Target, the minor tail protein of Jasminevirus (possibly a single domain of it): MPTPTPNLLLQKAAAGENYDLDLTNENLDKIDAAVGNRLRLDDPFGHIGRTAGFQTINGVDVGVIITAAQELRGMVFETSSAGRLVIPKTGKYEIRTKIYATGGAAAKFGGGAFVNSVPIVGTTSVSWKGDTNDYITHTTVTYDLNENDRIGLGMTFTSSTWGTDGYNGSWLEVKYVGEVS

Starting design, a 67-residue minibinder: SPDFDVDELYARAVAHVQAKQTEDPNWKPSPEMRDAIEELYDMSFDGSDDEERIQSAYDVVEANLGQ

The two are predicted to dock like this:
């Protein structure tokens, strides 16, 4: 009995063996799956952000109003609830955010991704803006999402006069990275 | 405006969901609770004071907070 191939474990015929259609088809299915997985440029991805205008953030867990969907692959951008990505299939996702804080007062600020209008537990950035300078922070989490989950961007700012601006842009990016097992 | 504080109700609902998800990261609120939270989020954001909308969200949230 010949040893299968080392990577895809394709079955080899023995010398003198007759053609076996089922064996051949099984090997072709393994090859098709392997090549398809390496060339899957259609995995869900979305990048949305605030690209224009100032938004006052005065409170806790305030949605950042998204003004642009810069890249969508298999995801739908909905403008409701300050703007969000609709997840097309259940899976494991990498969720990345950029939070841009601008304003003239010292303040605490935070932000991160929301699932169905609820901040993802344990992923909200918290920073101190100690002066009038602009500040940027990022969050990253790998998180299991279900089909039709809505992913948005939210921000907390303890100063009532300032917020976020499209000039340096706050954004949210969601990328499929695998199945939930 | 109704006497309800939409922002407070939203915060209570969020705290409940986050507590459940701290215990079980795969826990998800019911579709009714999810929709109620989204309504509260939208109302807080756009300043709506539709009493019927607020009452509907309040009823769903209170039922789920009792779980």
């Amino acid at each position: 009995m010949p040893t299968p191939t080392p990577n895809l474990l394709l079955q080899k015929a023995a010398a003198g063996e007759n053609y076996d259609l089922d064996l051949t088809n099984e090997n072709l299915d393994k090859i098709d799956a392997a090549v398809g997985n390496r060339l899957r440029l259609d995995d869900p991805f979305g990048h949305i952000g605030r690209t224009a205008g100032f938004q006052t953030i005065n409170g806790v867990d305030v949605g950042v109003i998204i003004t642009a969907a810069q890249e969508l692959r298999g995801m739908v951008f909905e403008t409701s609830s300050a703007g969000r990505l609709v997840i097309p299939k259940t899976g494991k996702y990498e969720i990345r955010t950029k939070i841009y804080a601008t304003g003239g007062a010292a303040a605490k600020f935070g932000g991160g991704a929301f699932v169905n209008s609820v901040p993802i537990v344990g992923t909200t950035s918290v920073s101190w803006k100690g002066d009038t300078n602009d500040y940027i922070t990022h969050t990253t989490v790998t998180y299991d999402l279900n089909e039709n989950d809505r992913i948005g961007l939210g921000m907390t700012f303890t100063s009532s006069t300032w917020g976020t601006d499209g000039y340096n842009g706050s954004w949210l990016e969601v990328k499929y990275v695998g199945e939930v097992s | 405006s109704p006497d309800f504080d939409v922002d407070e109700l939203y915060a209570r609902a969020v705290a409940h969901v986050q507590a459940k998800q701290t215990e079980d990261p795969n826990w998800k609120p019911s579709p009714e609770m999810r929709d109620a939270i989204e309504e509260l989020y939208d109302m807080s954001f756009d300043g709506s004071d539709d009493e019927e909308r607020i009452q509907s969200a309040y009823d769903v949230v209170e039922a789920n907070l009792g779980q």

The site is mostly loops, including the target's Asp61–Ile65, Ser81–Ala82 and Asn116–Val121, with Arg84 and Phe114 on strands. The binder's first helix lies against Ser117–Val121, while its second reaches from Asn116 across to Ile65. All structures and effects on binding described here are computed, with none measured in the laboratory.

## Mutant 1: Y41F

Y41F, in the second helix, is predicted to bind better and becomes the working design. The binder's Tyr41 rests against the target's Gly63, Ser81, Phe114 and Ser117, and hydrogen-bonds to the Gly63 backbone. Phe41 keeps that packing without the bond, suggesting that the ring matters more than the hydroxyl, which is costly to strip of water. Elsewhere, the binder's Val14 loses touch with the target's Val118.

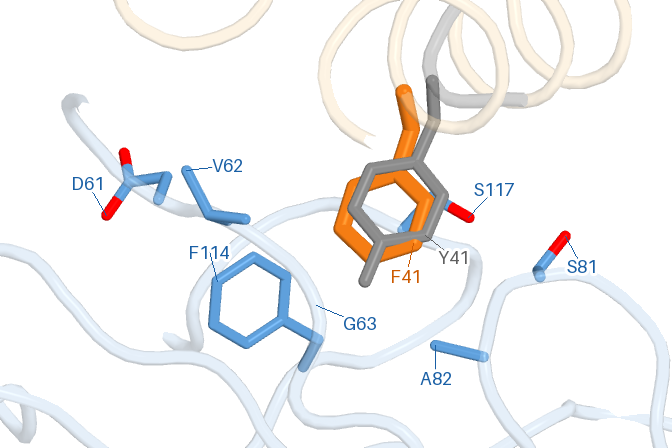
Y41F near Gly63, Ser81, Phe114 and Ser117, with the old side chain gray, the new one orange and target residues blue. These views use one predicted model apiece and draw its polar contacts as dashes; the text counts only contacts that most of the models share.

## Mutant 2: F41Y and F45E

Pairing F41Y with F45E scores far below the working design, and no reliable complex emerges. The binder's Phe45, also in the second helix, had covered the target's Ile65 and Ala82. Since the starting design accommodates Tyr41, a charge on this nonpolar patch is the likelier problem.

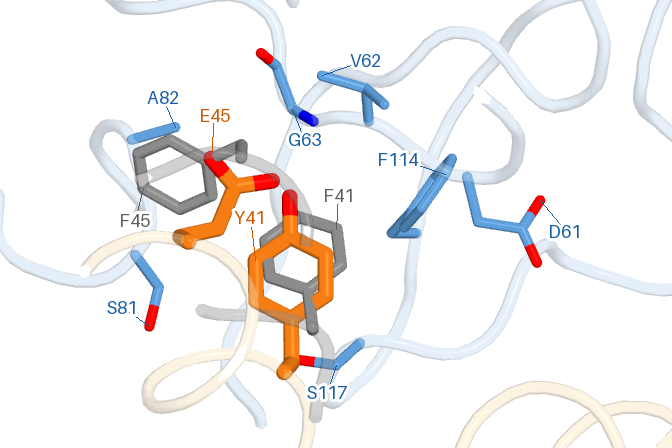
F41Y and F45E near the target's Gly63, Ser81 and Ala82.

## Mutant 3: Q18S

Q18S is expected to reduce affinity sharply. In the first helix, Gln18 hydrogen-bonds to the backbone of the target's Pro119 and leans on Val121. Serine only grazes Val121 and is apparently too short to make the bond.

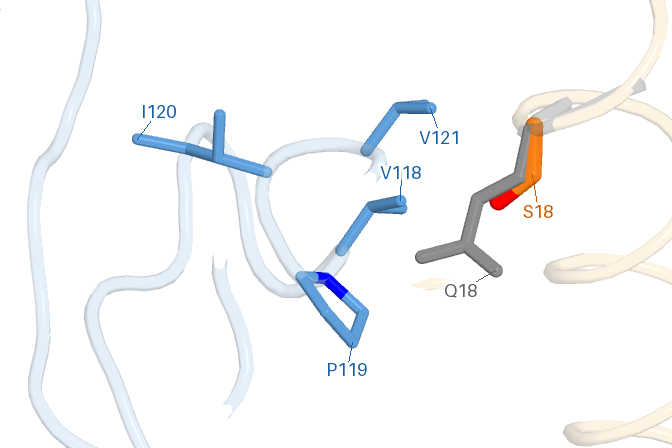
Q18S beside the target's Pro119 and Val121.

## Mutant 4: K28L and R34H

Together, K28L and R34H are predicted to be severely damaging. The binder's loop residue Lys28 had brushed the target's Asn146 and Asp149, and Arg34, in the second helix, had lain against Asn116. Both long, positive side chains are gone, but with no dependable model of the complex, neither swap can be singled out.

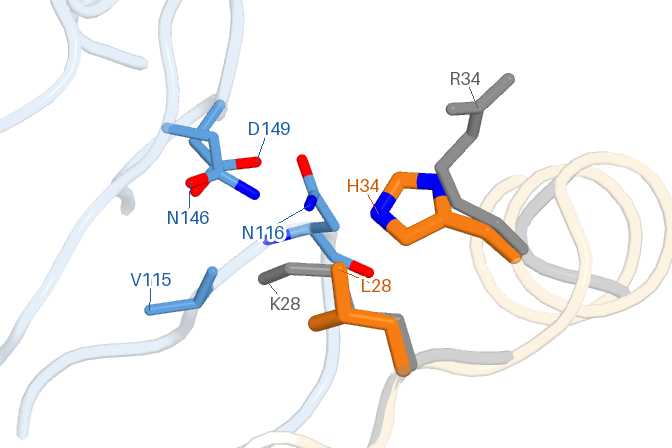
K28L and R34H overlaid on the earlier pose, near the target's Asn116, Asn146 and Asp149.

## Mutant 5: Y10L and F45Y

The mutant carrying Y10L and F45Y is predicted to bind much worse, and its placement is uncertain. Tyr10, in the first helix, had touched the target's Asp61 and hydrogen-bonded to the Ser117 backbone, a bond leucine's side chain cannot make. Tyr45 brings a hydroxyl to a nonpolar patch, so either swap could contribute.

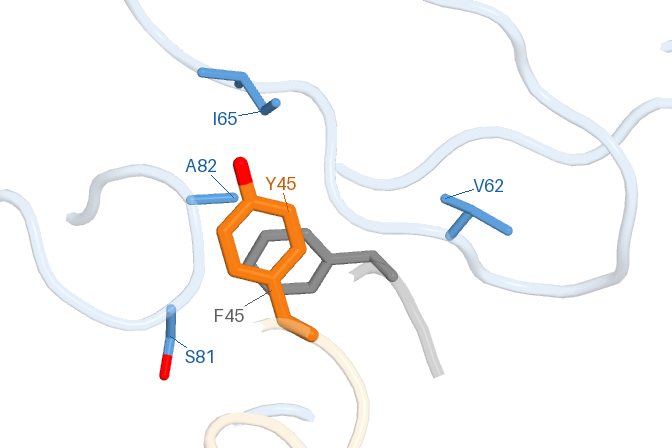
F45Y beside the target's Ile65 and Ala82.

## Mutant 6: Q18Y

Q18Y is predicted to weaken binding greatly, leaving no convincing bound arrangement. A rigid ring probably cannot reproduce glutamine's bond to the target's Pro119 while fitting beside Val121. Both a smaller and a bulkier side chain have now fared poorly here.

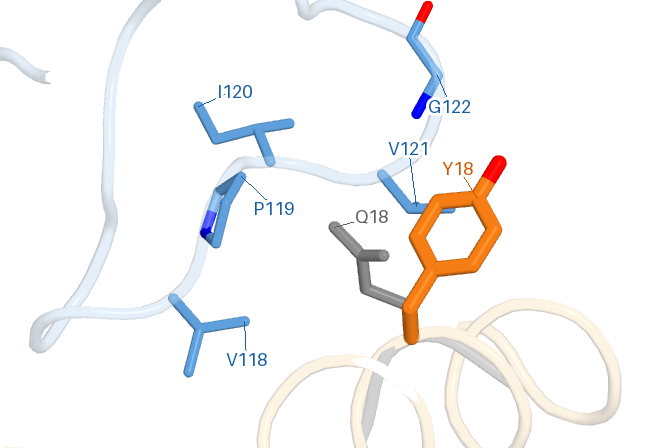
Q18Y overlaid on the earlier pose, near the target's Pro119 and Val121.

## Mutant 7: Y10S and F45V

With Y10S and F45V, the binder scores far below the working design and cannot be placed reliably. Serine lacks tyrosine's reach toward the target's Asp61 and Ser117, and valine offers Ile65 and Ala82 less surface. This mutant alone cannot separate the two effects.

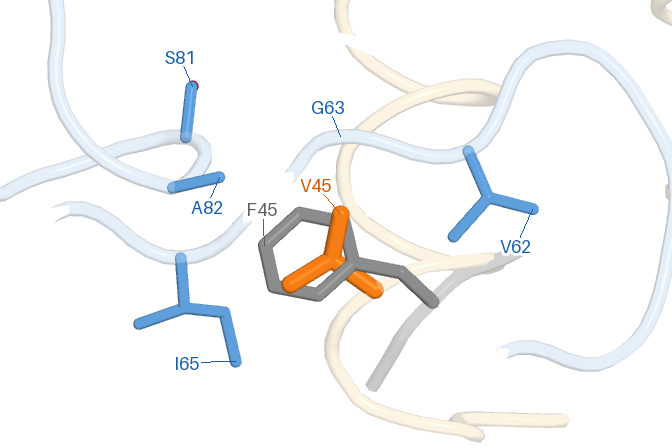
F45V near the target's Gly63, Ile65 and Ala82.

## Mutant 8: V14F and E38Q

A steep drop in affinity is expected from V14F with E38Q, and the docking is unresolved. Val14, in the first helix, had sat against the target's Pro119, where phenylalanine may be too large. Glu38, in the second, had formed a salt bridge with the target's Arg84, which neutral glutamine cannot do.

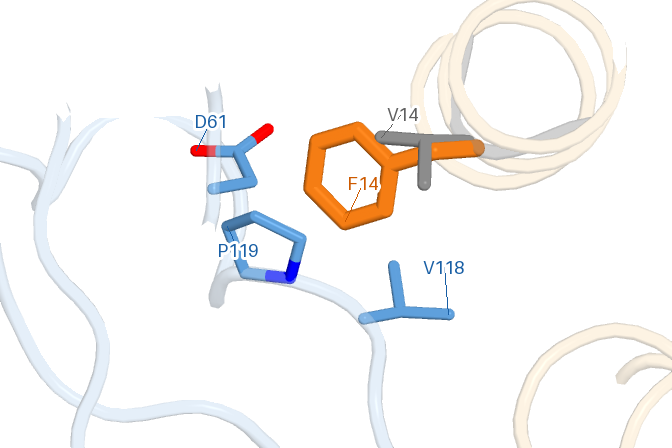
V14F overlaid on the earlier pose, near the target's Val118 and Pro119.

## Mutant 9: Y10H and Q21S

Y10H plus Q21S is predicted to bind far worse, again without a trustworthy complex. Gln21, in the first helix, had only skimmed the target's Tyr143. Suspicion therefore falls on histidine, which may not reach the Ser117 backbone, though every swap of Tyr10 has had a companion.

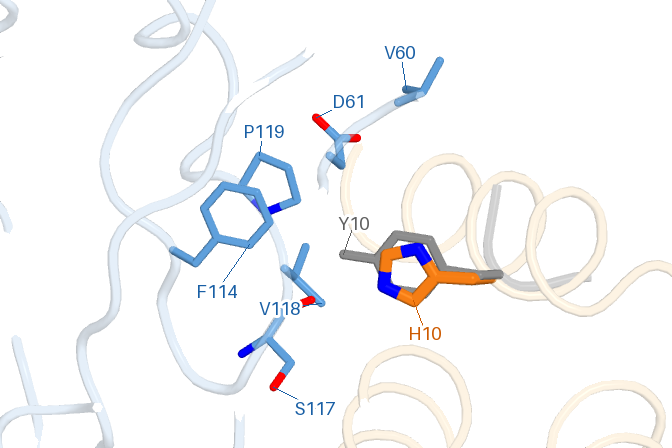
Y10H overlaid on the earlier pose, near the target's Asp61 and Ser117.

## Mutant 10: Q21W and E38Q

Combining Q21W with E38Q is predicted to be highly damaging, and the model settles on no clear fit. The lost charge opposite the target's Arg84 is shared with mutant 8, making it a plausible cause. A bulky tryptophan near the target's Tyr143 could also interfere.

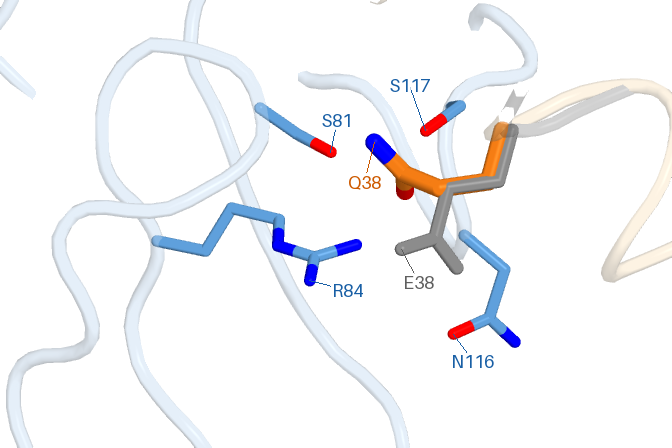
E38Q overlaid on the earlier pose, near the target's Arg84 and Asn116.

## Mutant 11: V17Y and T22M

V17Y and T22M, both in the first helix, are together predicted to weaken binding. Tyr17 meets the target's Val118 as valine did, Met22 grazes Val121 as threonine did, and the binder's Val14 regains Val118. These contacts do not explain the decline.

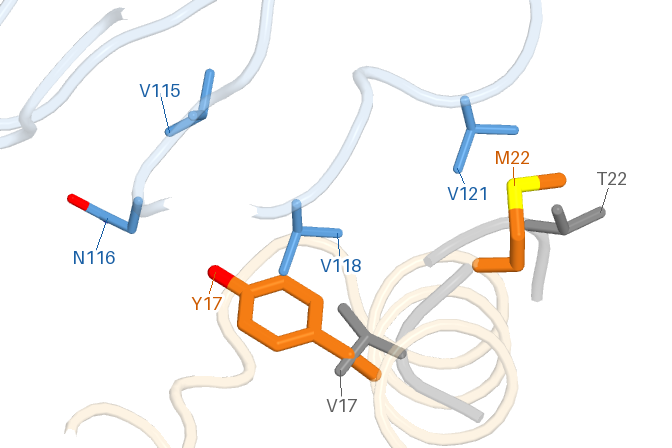
V17Y and T22M beside the target's Val118 and Val121.

## Mutant 12: R34Q and E38D

R34Q with E38D is expected to enhance affinity, and both swaps enter the working design. Where Arg34 simply lay against the target's Asn116, Gln34 hydrogen-bonds to its backbone. Asp38 preserves the Arg84 salt bridge and adds a hydrogen bond to Ser117.

The shorter side chains may let the helix settle closer, although their contributions cannot be separated. The binder's Ser44 now touches the target's Val62 and bonds to the Gly63 backbone. Contact with the target's Val118 is gained by Gln18 and lost by Ile37.

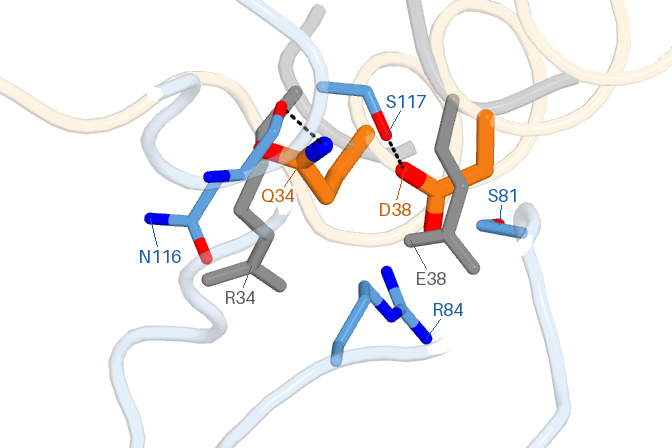
R34Q and E38D with the target's Arg84, Asn116 and Ser117.

## Mutant 13: I37N and D42G

The pair I37N and D42G scores far below the new working design, with no credible docking. Ile37 had pressed against the target's Ser117, and Asp42 had packed against and hydrogen-bonded to Ser81. Asparagine is less hydrophobic, while glycine removes the bonding side chain and may loosen the second helix, where both sit.

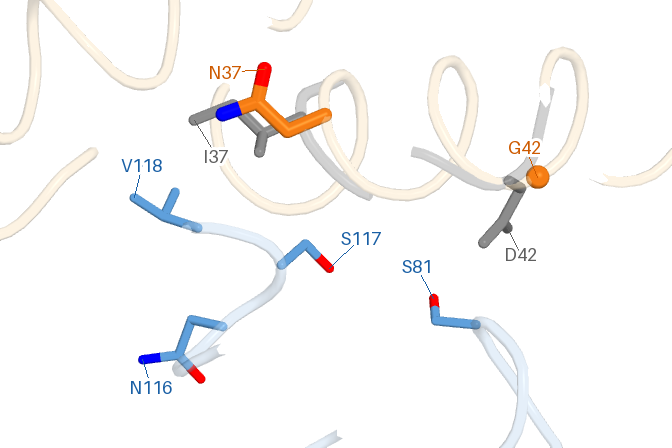
I37N and D42G overlaid on the earlier pose, near the target's Ser81 and Ser117.

## Mutant 14: V14L and K28R

Adding V14L and K28R is expected to reduce affinity. Leu14 keeps valine's contacts with the target's Val118 and Pro119. Arg28 goes from lysine's glancing touch to packing against Asn146 and forming a salt bridge with Asp149, while the binder's Gln34 gains packing against Asn116. The decline is unexplained, a reminder that added contacts do not guarantee improvement.

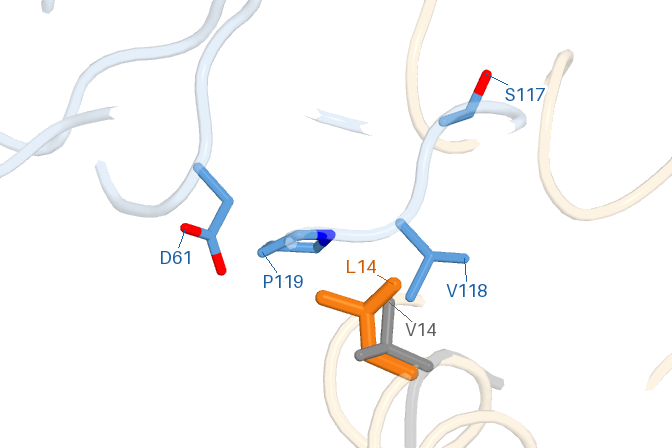
V14L beside the target's Val118 and Pro119.

## Mutant 15: F41M

F41M is predicted to bind much worse. Methionine still reaches the target's Ser81, Phe114 and Ser117 but misses Gly63, and the binder's Ser44 lets go of Val62 and Gly63. A flat ring seems to fill this space better than a flexible chain.

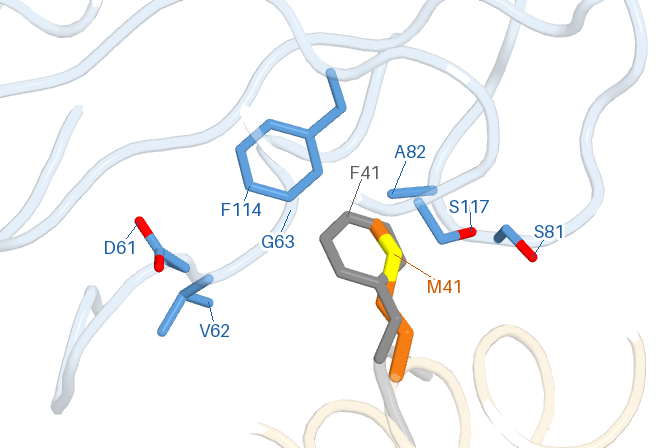
F41M among the target's Gly63, Ser81, Phe114 and Ser117.

## Mutant 16: D7A and F45V

D7A with F45V is predicted to be advantageous, and both swaps are kept. Position 7, in the first helix, has no lasting target contact before or after. Phe45 had by now spread over the target's Gly63, Ile65, Ser81 and Ala82, whereas valine retains only Gly63 and Ile65. The binder's Ser44 also loses Val62 and Gly63.

The contacts do not explain the gain, though alanine may stabilize the helix. Valine can evidently serve at 45, which points to Y10S in mutant 7, albeit in a different background.

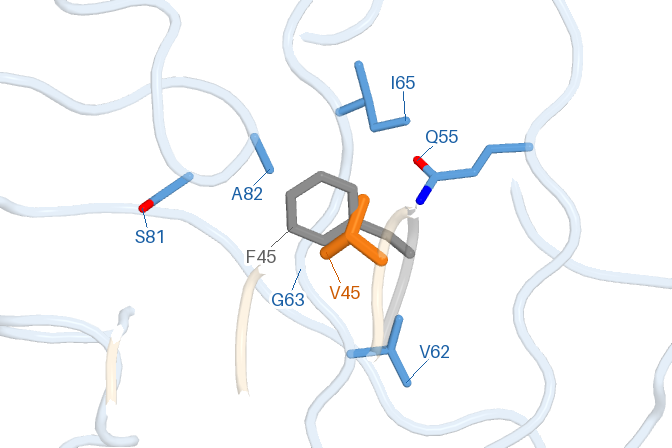
F45V beside the target's Gly63, Ile65 and Ala82.

## What the target wants

Mutant 16 is the best design overall, carrying D7A, R34Q, E38D, Y41F and F45V. It is predicted to bind far better than the starting design, with a confidently modelled interface.

Final sequence: SPDFDVAELYARAVAHVQAKQTEDPNWKPSPEMQDAIDELFDMSVDGSDDEERIQSAYDVVEANLGQ

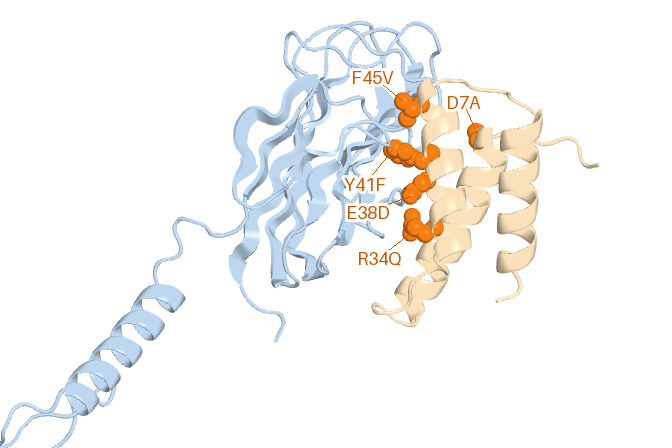
The final complex, with the target pale blue, the binder pale orange and side chains that differ from the start as orange spheres.

The clearest evidence, from single swaps, concerns binder positions 41 and 18. The predictions favor phenylalanine at 41, between the target's Gly63 and Phe114, over tyrosine and especially methionine. At 18 they favor glutamine, bonding to the Pro119 backbone, over short serine or bulky tyrosine.

Paired swaps give more tentative guidance. The predictions favor Tyr10 and Gln34 reaching the target's backbone at Ser117 and Asn116, an acid at 38 facing Arg84, and Asp42 bonding to Ser81. They also favor nonpolar packing from Val14 and Val17 on Pro119 and Val118, Ile37 on Ser117, and position 45 on Ile65, where valine suffices. Changes to avoid, on the same provisional basis, are replacing Tyr10, neutralizing 38, charging 45 and enlarging 14 or 17.